# A minibinder for a winged helix-turn-helix regulator from Wenzhouxiangella

A leucine sat at the centre of this site, touched by every helix of the starting binder. It belonged to the target, a winged helix-turn-helix transcriptional regulator from Wenzhouxiangella sp. XN201, and lay in a largely hydrophobic, helical surface. All structures and outcomes here were computed, with each predicted complex judged at its interface; nothing was measured.

Target sequence: MASVSTLATNGPVDKPEPREMARHAEQASGFLKLMANPHRLMILCHLLDNELSVSGLNSHLPLSQSALSQHLAVLRNAGLVQTRREQQTVFYSLASDQVSAIMSVLYQEFCQP

Starting binder, 73 residues: SVYSEEEWEEGLKIDMAVIRALLKNGFSPKVIAKGLYDQFETDLKNAKTEKEKEKAIEEYKIQMAALLKIANQ

That leucine was target Leu32. The binder's first helix ran across it and past target Val105 and Leu106, a loop met target Phe31, and the second helix lay against target Met21 and Ala25. Each mutant was built on the current lead, initially this starting design.

## The first two helices and their connecting loop

When R20V, K30R and I32R were introduced, predicted binding was greatly weakened, and no reliable pose emerged. Binder Arg20 had formed a salt bridge with target Glu109, which valine cannot do. Position 32 had only grazed target Ala28, so arginine there may instead have disturbed the binder's own packing.

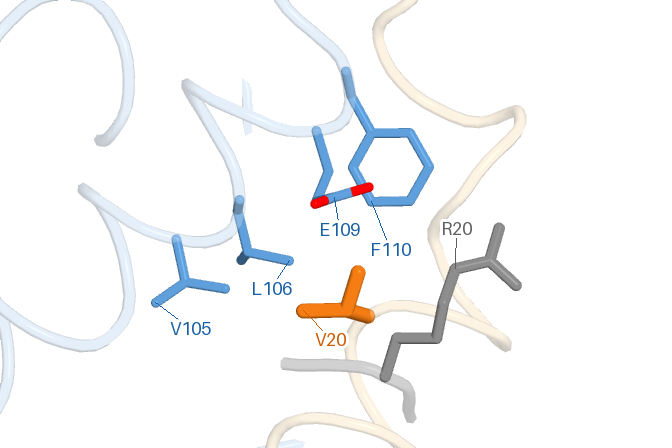
R20V near target Glu109 and Phe110, with the old side chain gray, the new one orange and target residues blue. These views use one predicted model apiece and draw its polar contacts as dashes; the description keeps to bonds found in a majority of the models.

For the binder carrying N25K, K34M and L36E, modelled association was heavily disfavored, with no trustworthy placement. Binder Asn25 had rested on target Ala101 and Ile102, Lys34 on target Met21, Ala22 and Ala25, and Leu36 on target Leu32. New charges against two nonpolar patches were a plausible cause.

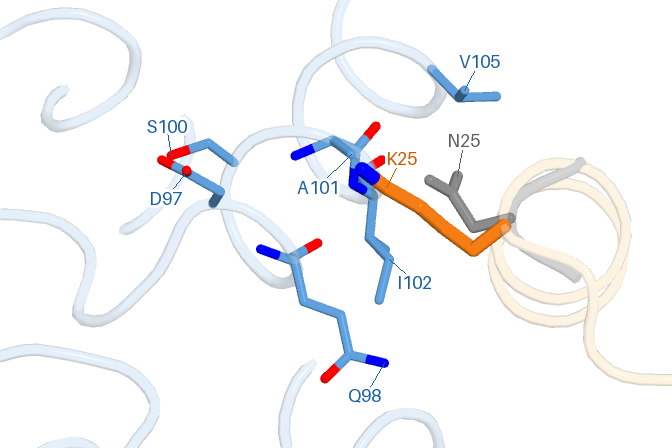
N25K, overlaid on the earlier pose, near target Ala101 and Ile102.

Against the current lead, I19L, K30W and G35H were predicted to make a far poorer binder, and its pose was uncertain. Binder Ile19 had contacted target Leu32, and Lys30 target Met21. Gly35 had skimmed target Ala25 and Ser29, perhaps leaving no room for a histidine ring.

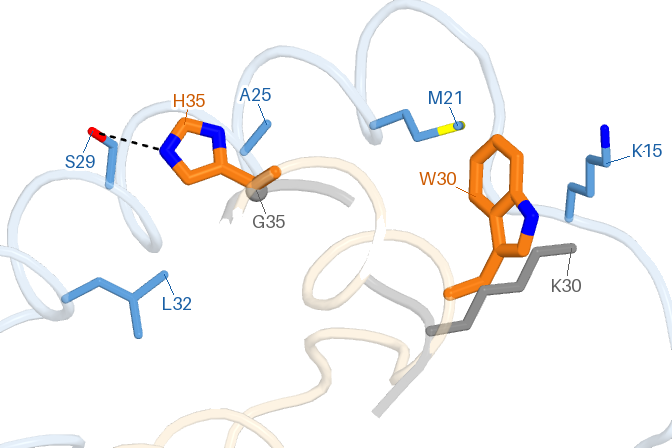
G35H and K30W with target Met21, Ala25 and Ser29.

With V18A and K24R in place, computed binding was much weaker. Binder Val18 had nestled among target Leu32, Met35, Ala36 and Leu106; alanine only brushed the two leucines, while Arg24 kept the old contact with target Val105. Binder Ala17 and Leu22 gained contacts, but Ile14 lost target Ala36 and Pro38, and Phe27 lost target Phe31. An underfilled hollow at position 18 seemed the likeliest explanation.

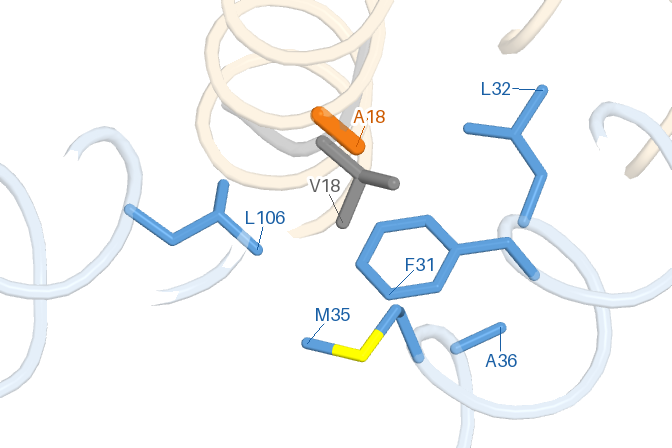
V18A among target Leu32, Met35, Ala36 and Leu106.

Next came A21L with F27L, which sharply diminished predicted binding and left the docking unresolved. Binder Ala21 had fitted against target Val105 and Leu106, where leucine may have been too large. Leucine at 27 also removed the ring that had lain on target Gln27, Ala28 and Phe31.

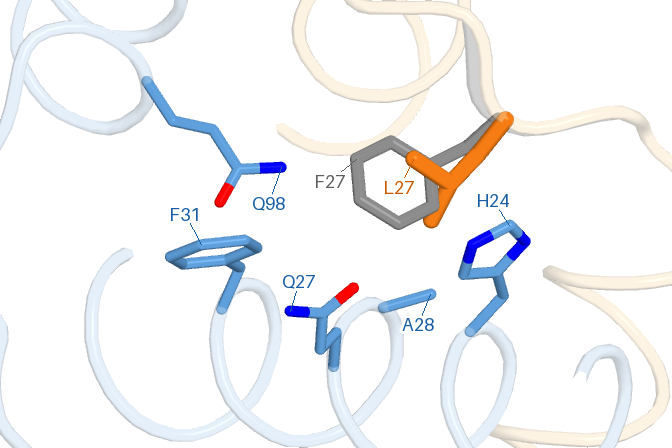
F27L, overlaid on the earlier pose, near target Gln27, Ala28 and Phe31.

Introducing I14P and R20L weakened modelled binding severely. The binder shifted, and neither new residue held a steady contact, whereas Ile14 had met target Ala36 and Pro38, and Arg20 target Glu109. The salt bridge from binder Asp43 to target Lys33 went too, as did the contacts of binder Val18 with target Ala36 and binder Lys24 with target Val105. Proline, lacking a backbone NH, may have distorted the first helix.

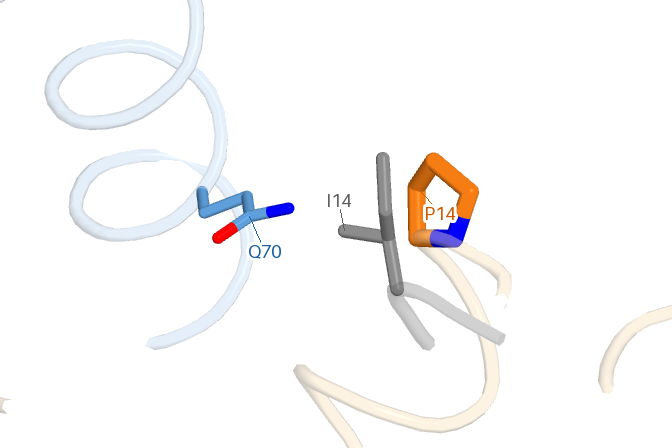
I14P near target Gln70, with the old binder overlaid on the new pose.

With V31Q, G35I and T42F, predicted association was strongly disfavored and no pose was convincing. Binder Val31 had sat against target Met21, His24 and Ala25, while Thr42 had made no lasting contact. Larger residues at 31 and 35 could have pushed the second helix away.

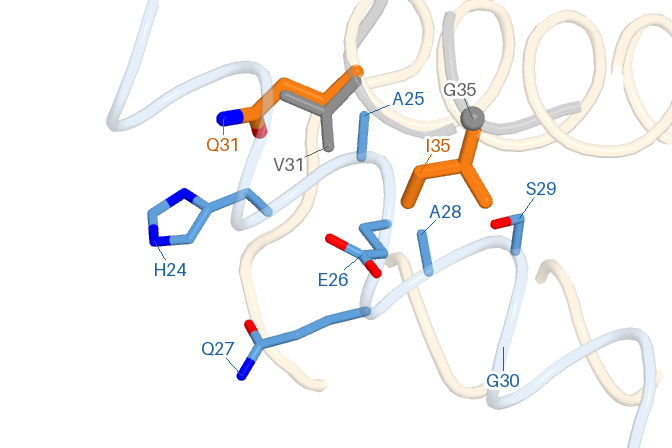
V31Q and G35I, overlaid on the earlier pose, along target His24, Ala25 and Ser29.

## The surface around target Phe31 and Ile102

L22D, K24M and Q63Y were expected to leave a much poorer binder, and the mutant could not be placed reliably. The original residues had touched target Ala28 and Phe31, Val105, and Leu32, respectively. Aspartate at 22 was the main suspect, since burying a carboxylate against nonpolar groups is costly.

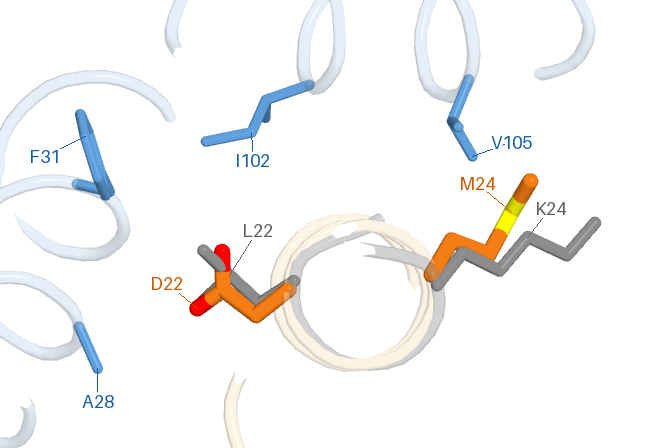
L22D and K24M, overlaid on the earlier pose, with target Ala28, Phe31 and Val105.

With N25Y and I32W, computed binding was far weaker, again without a dependable pose. Both added large rings, one where binder Asn25 had met target Ala101 and Ile102, the other near target Ala28. Either could have caused crowding.

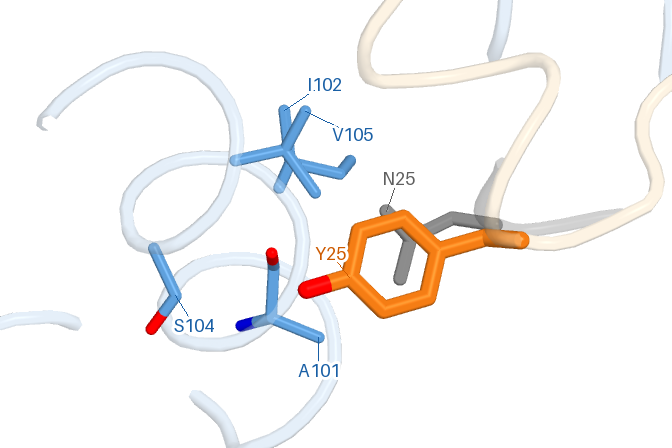
N25Y, overlaid on the earlier pose, beside target Ala101 and Ile102.

The pair R20L and F27K greatly diminished predicted binding and yielded no credible complex. It removed the charge that had paired with target Glu109 and put a charge where a ring had covered target Phe31, probably a poor exchange at both ends.

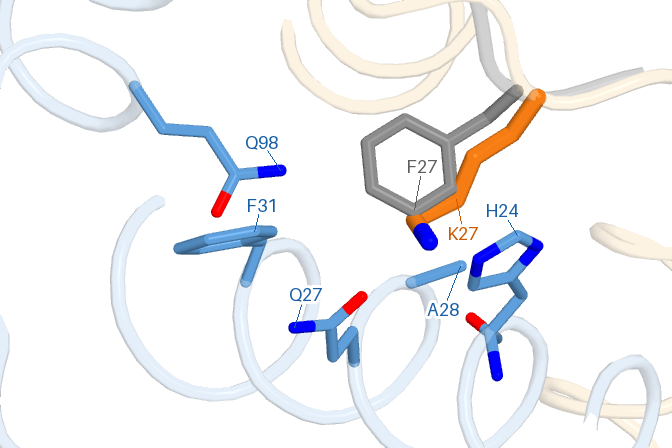
F27K, overlaid on the earlier pose, near target Ala28 and Phe31.

When I14V, A21V and K30I went in, modelled binding fell steeply and the pose became uncertain. Valine shortened the side chain facing target Ala36 and Pro38, and enlarged the one facing target Val105 and Leu106. Isoleucine replaced the lysine on target Met21. All three are β-branched, and the fit may have been too close for such reshaping.

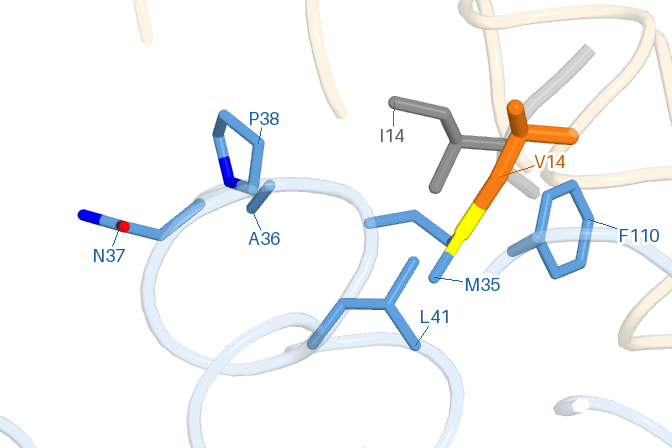
I14V near target Ala36, Pro38 and Phe110.

For the mutant carrying K24G and F27L, computed association was heavily disfavored, with no secure placement. Glycine removed the side chain lying on target Val105 and may have loosened the helix end, while the ring beside target Phe31 was again missing.

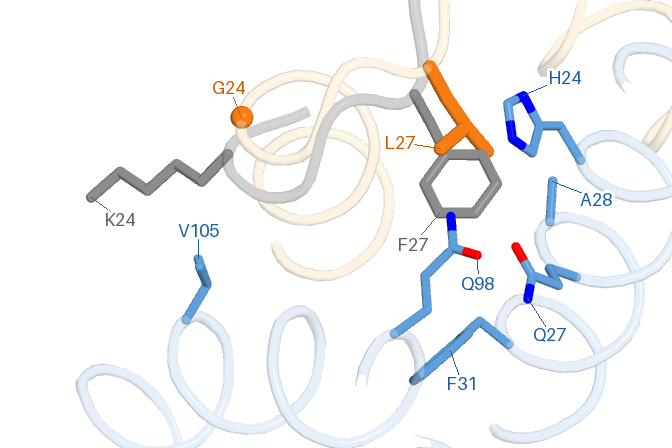
F27L and K24G with target Phe31 and Val105.

N25M, F27S and I32L were predicted to give a far poorer binder, whose position remained undefined. Serine could hardly cover target Gln27, Ala28 and Phe31 as phenylalanine had, and methionine may have been too long beside target Ala101 and Ile102.

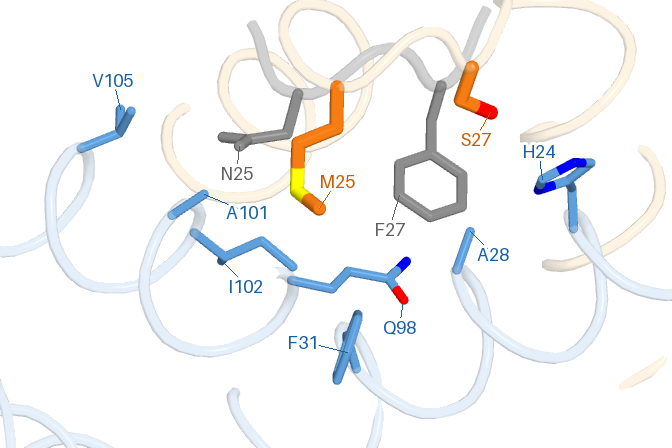
N25M and F27S with target Phe31, Ala101 and Ile102.

## The rim, from target Pro38 to Ala101

With Y3L, I14L and Y60F in place, predicted binding was stronger, and this mutant became the current lead. Binder Leu14 kept isoleucine's contacts with target Ala36 and Pro38 and added Asn37 and Phe110. Positions 3 and 60 had no steady target contact before or after. Leucine's branching farther from the backbone plausibly suited this corner, although it was not tested alone.

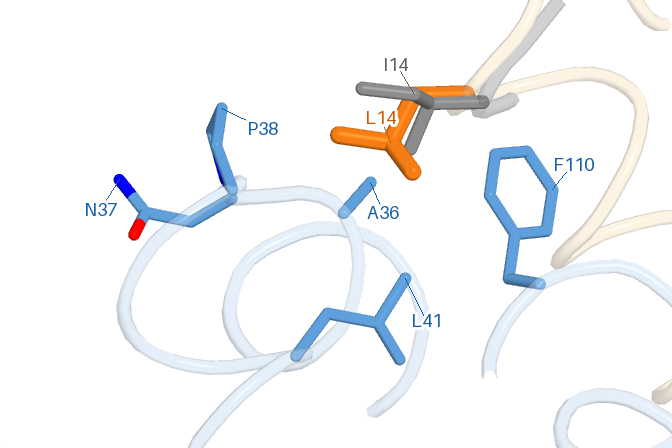
I14L with target Ala36, Asn37, Pro38 and Phe110.

Adding A17L and K34M left modelled binding about the same, and neither was kept. Binder Leu17 reached target Glu109 as well as the Phe110 that alanine had touched. Met34 retained target Met21 and Ala25 but lost Ala22, and binder Val31 lost target Met21. Gains and losses may have cancelled, and K34M alone now seemed unlikely to explain the earlier mutant containing it.

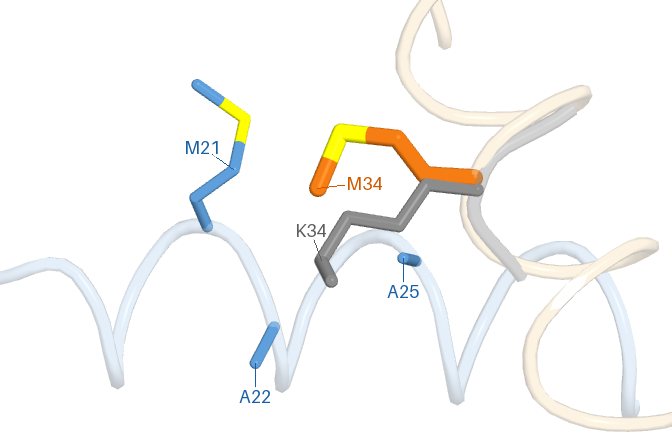
K34M beside target Met21, Ala22 and Ala25.

When F27M and E59Q were introduced, predicted binding was greatly weakened. Binder Met27 still met target Gln27, Ala28 and Phe31, but lost the His24 contact that phenylalanine made in the current lead. Binder Asp15 also left target Leu32. Position 59 only grazed target Lys33 either way, though its negative charge was gone. These modest changes did not fully explain so large a drop.

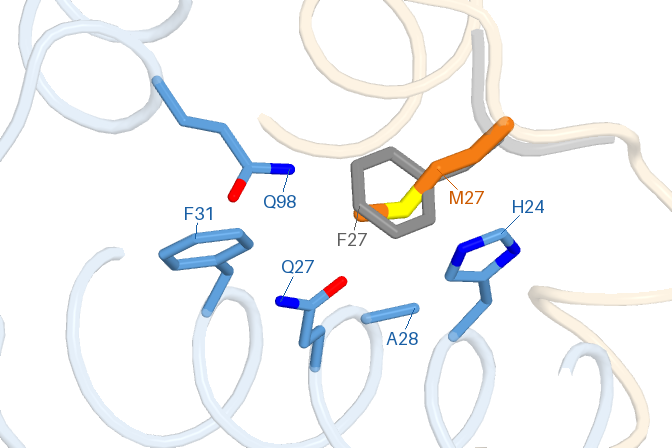
F27M with target His24, Gln27, Ala28 and Phe31.

With N25T and Q63E, computed association was favored over the current lead, and both were carried forward. Binder Thr25 touched target Ala101 and Ile102, and Glu63 touched target Leu32, just as their predecessors had, so the contacts did not explain the gain. Threonine's compact shape and methyl group may have suited that nonpolar patch.

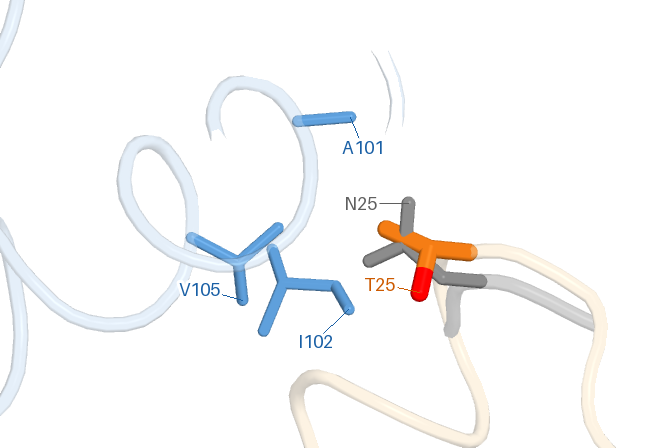
N25T beside target Ala101, Ile102 and Val105.

## What the target wants

That last mutant was the best overall, carrying Y3L, I14L, N25T, Y60F and Q63E. It was predicted to bind better than the start, with a confidently modelled interface.

Final binder: SVLSEEEWEEGLKLDMAVIRALLKTGFSPKVIAKGLYDQFETDLKNAKTEKEKEKAIEEFKIEMAALLKIANQ

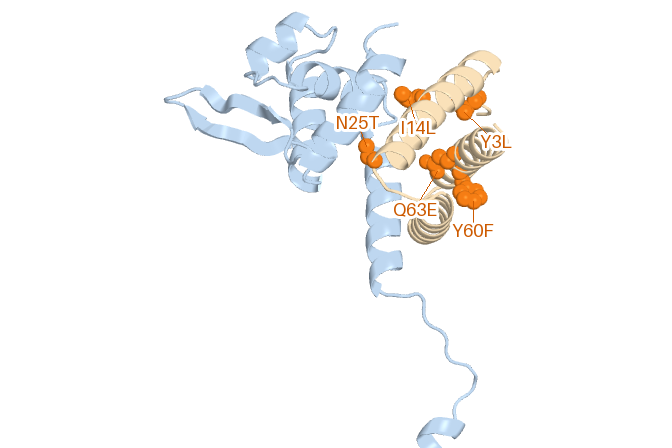
The final complex, target pale blue and binder pale orange, with side chains changed from the start as orange spheres.

Because mutations always came in groups, preferences at single positions remain inferences. The predictions favored a closely fitted hydrophobic face on the binder's first helix: Leu14 at target Pro38 and Phe110, Val18 and Ile19 on target Leu32, a small Ala21 against target Val105 and Leu106, Leu22 on target Phe31 and Ile102, and a compact Thr25 at target Ala101.

They also favored phenylalanine at binder position 27, over target Phe31; every mutant replacing it fared far worse. On the second helix, binder Val31 and Gly35 seemed best kept small, with the lysines at 30 and 34 lying on target Met21. Salt bridges from binder Arg20 to target Glu109 and from binder Asp43 to target Lys33 flanked this core.

The predictions argued against charges at binder positions 22, 25, 27 and 36, added bulk at 21, 32 and 35, long or aromatic residues at 25, shrinking Val18, removing Arg20, and proline or glycine at the first helix's contact positions.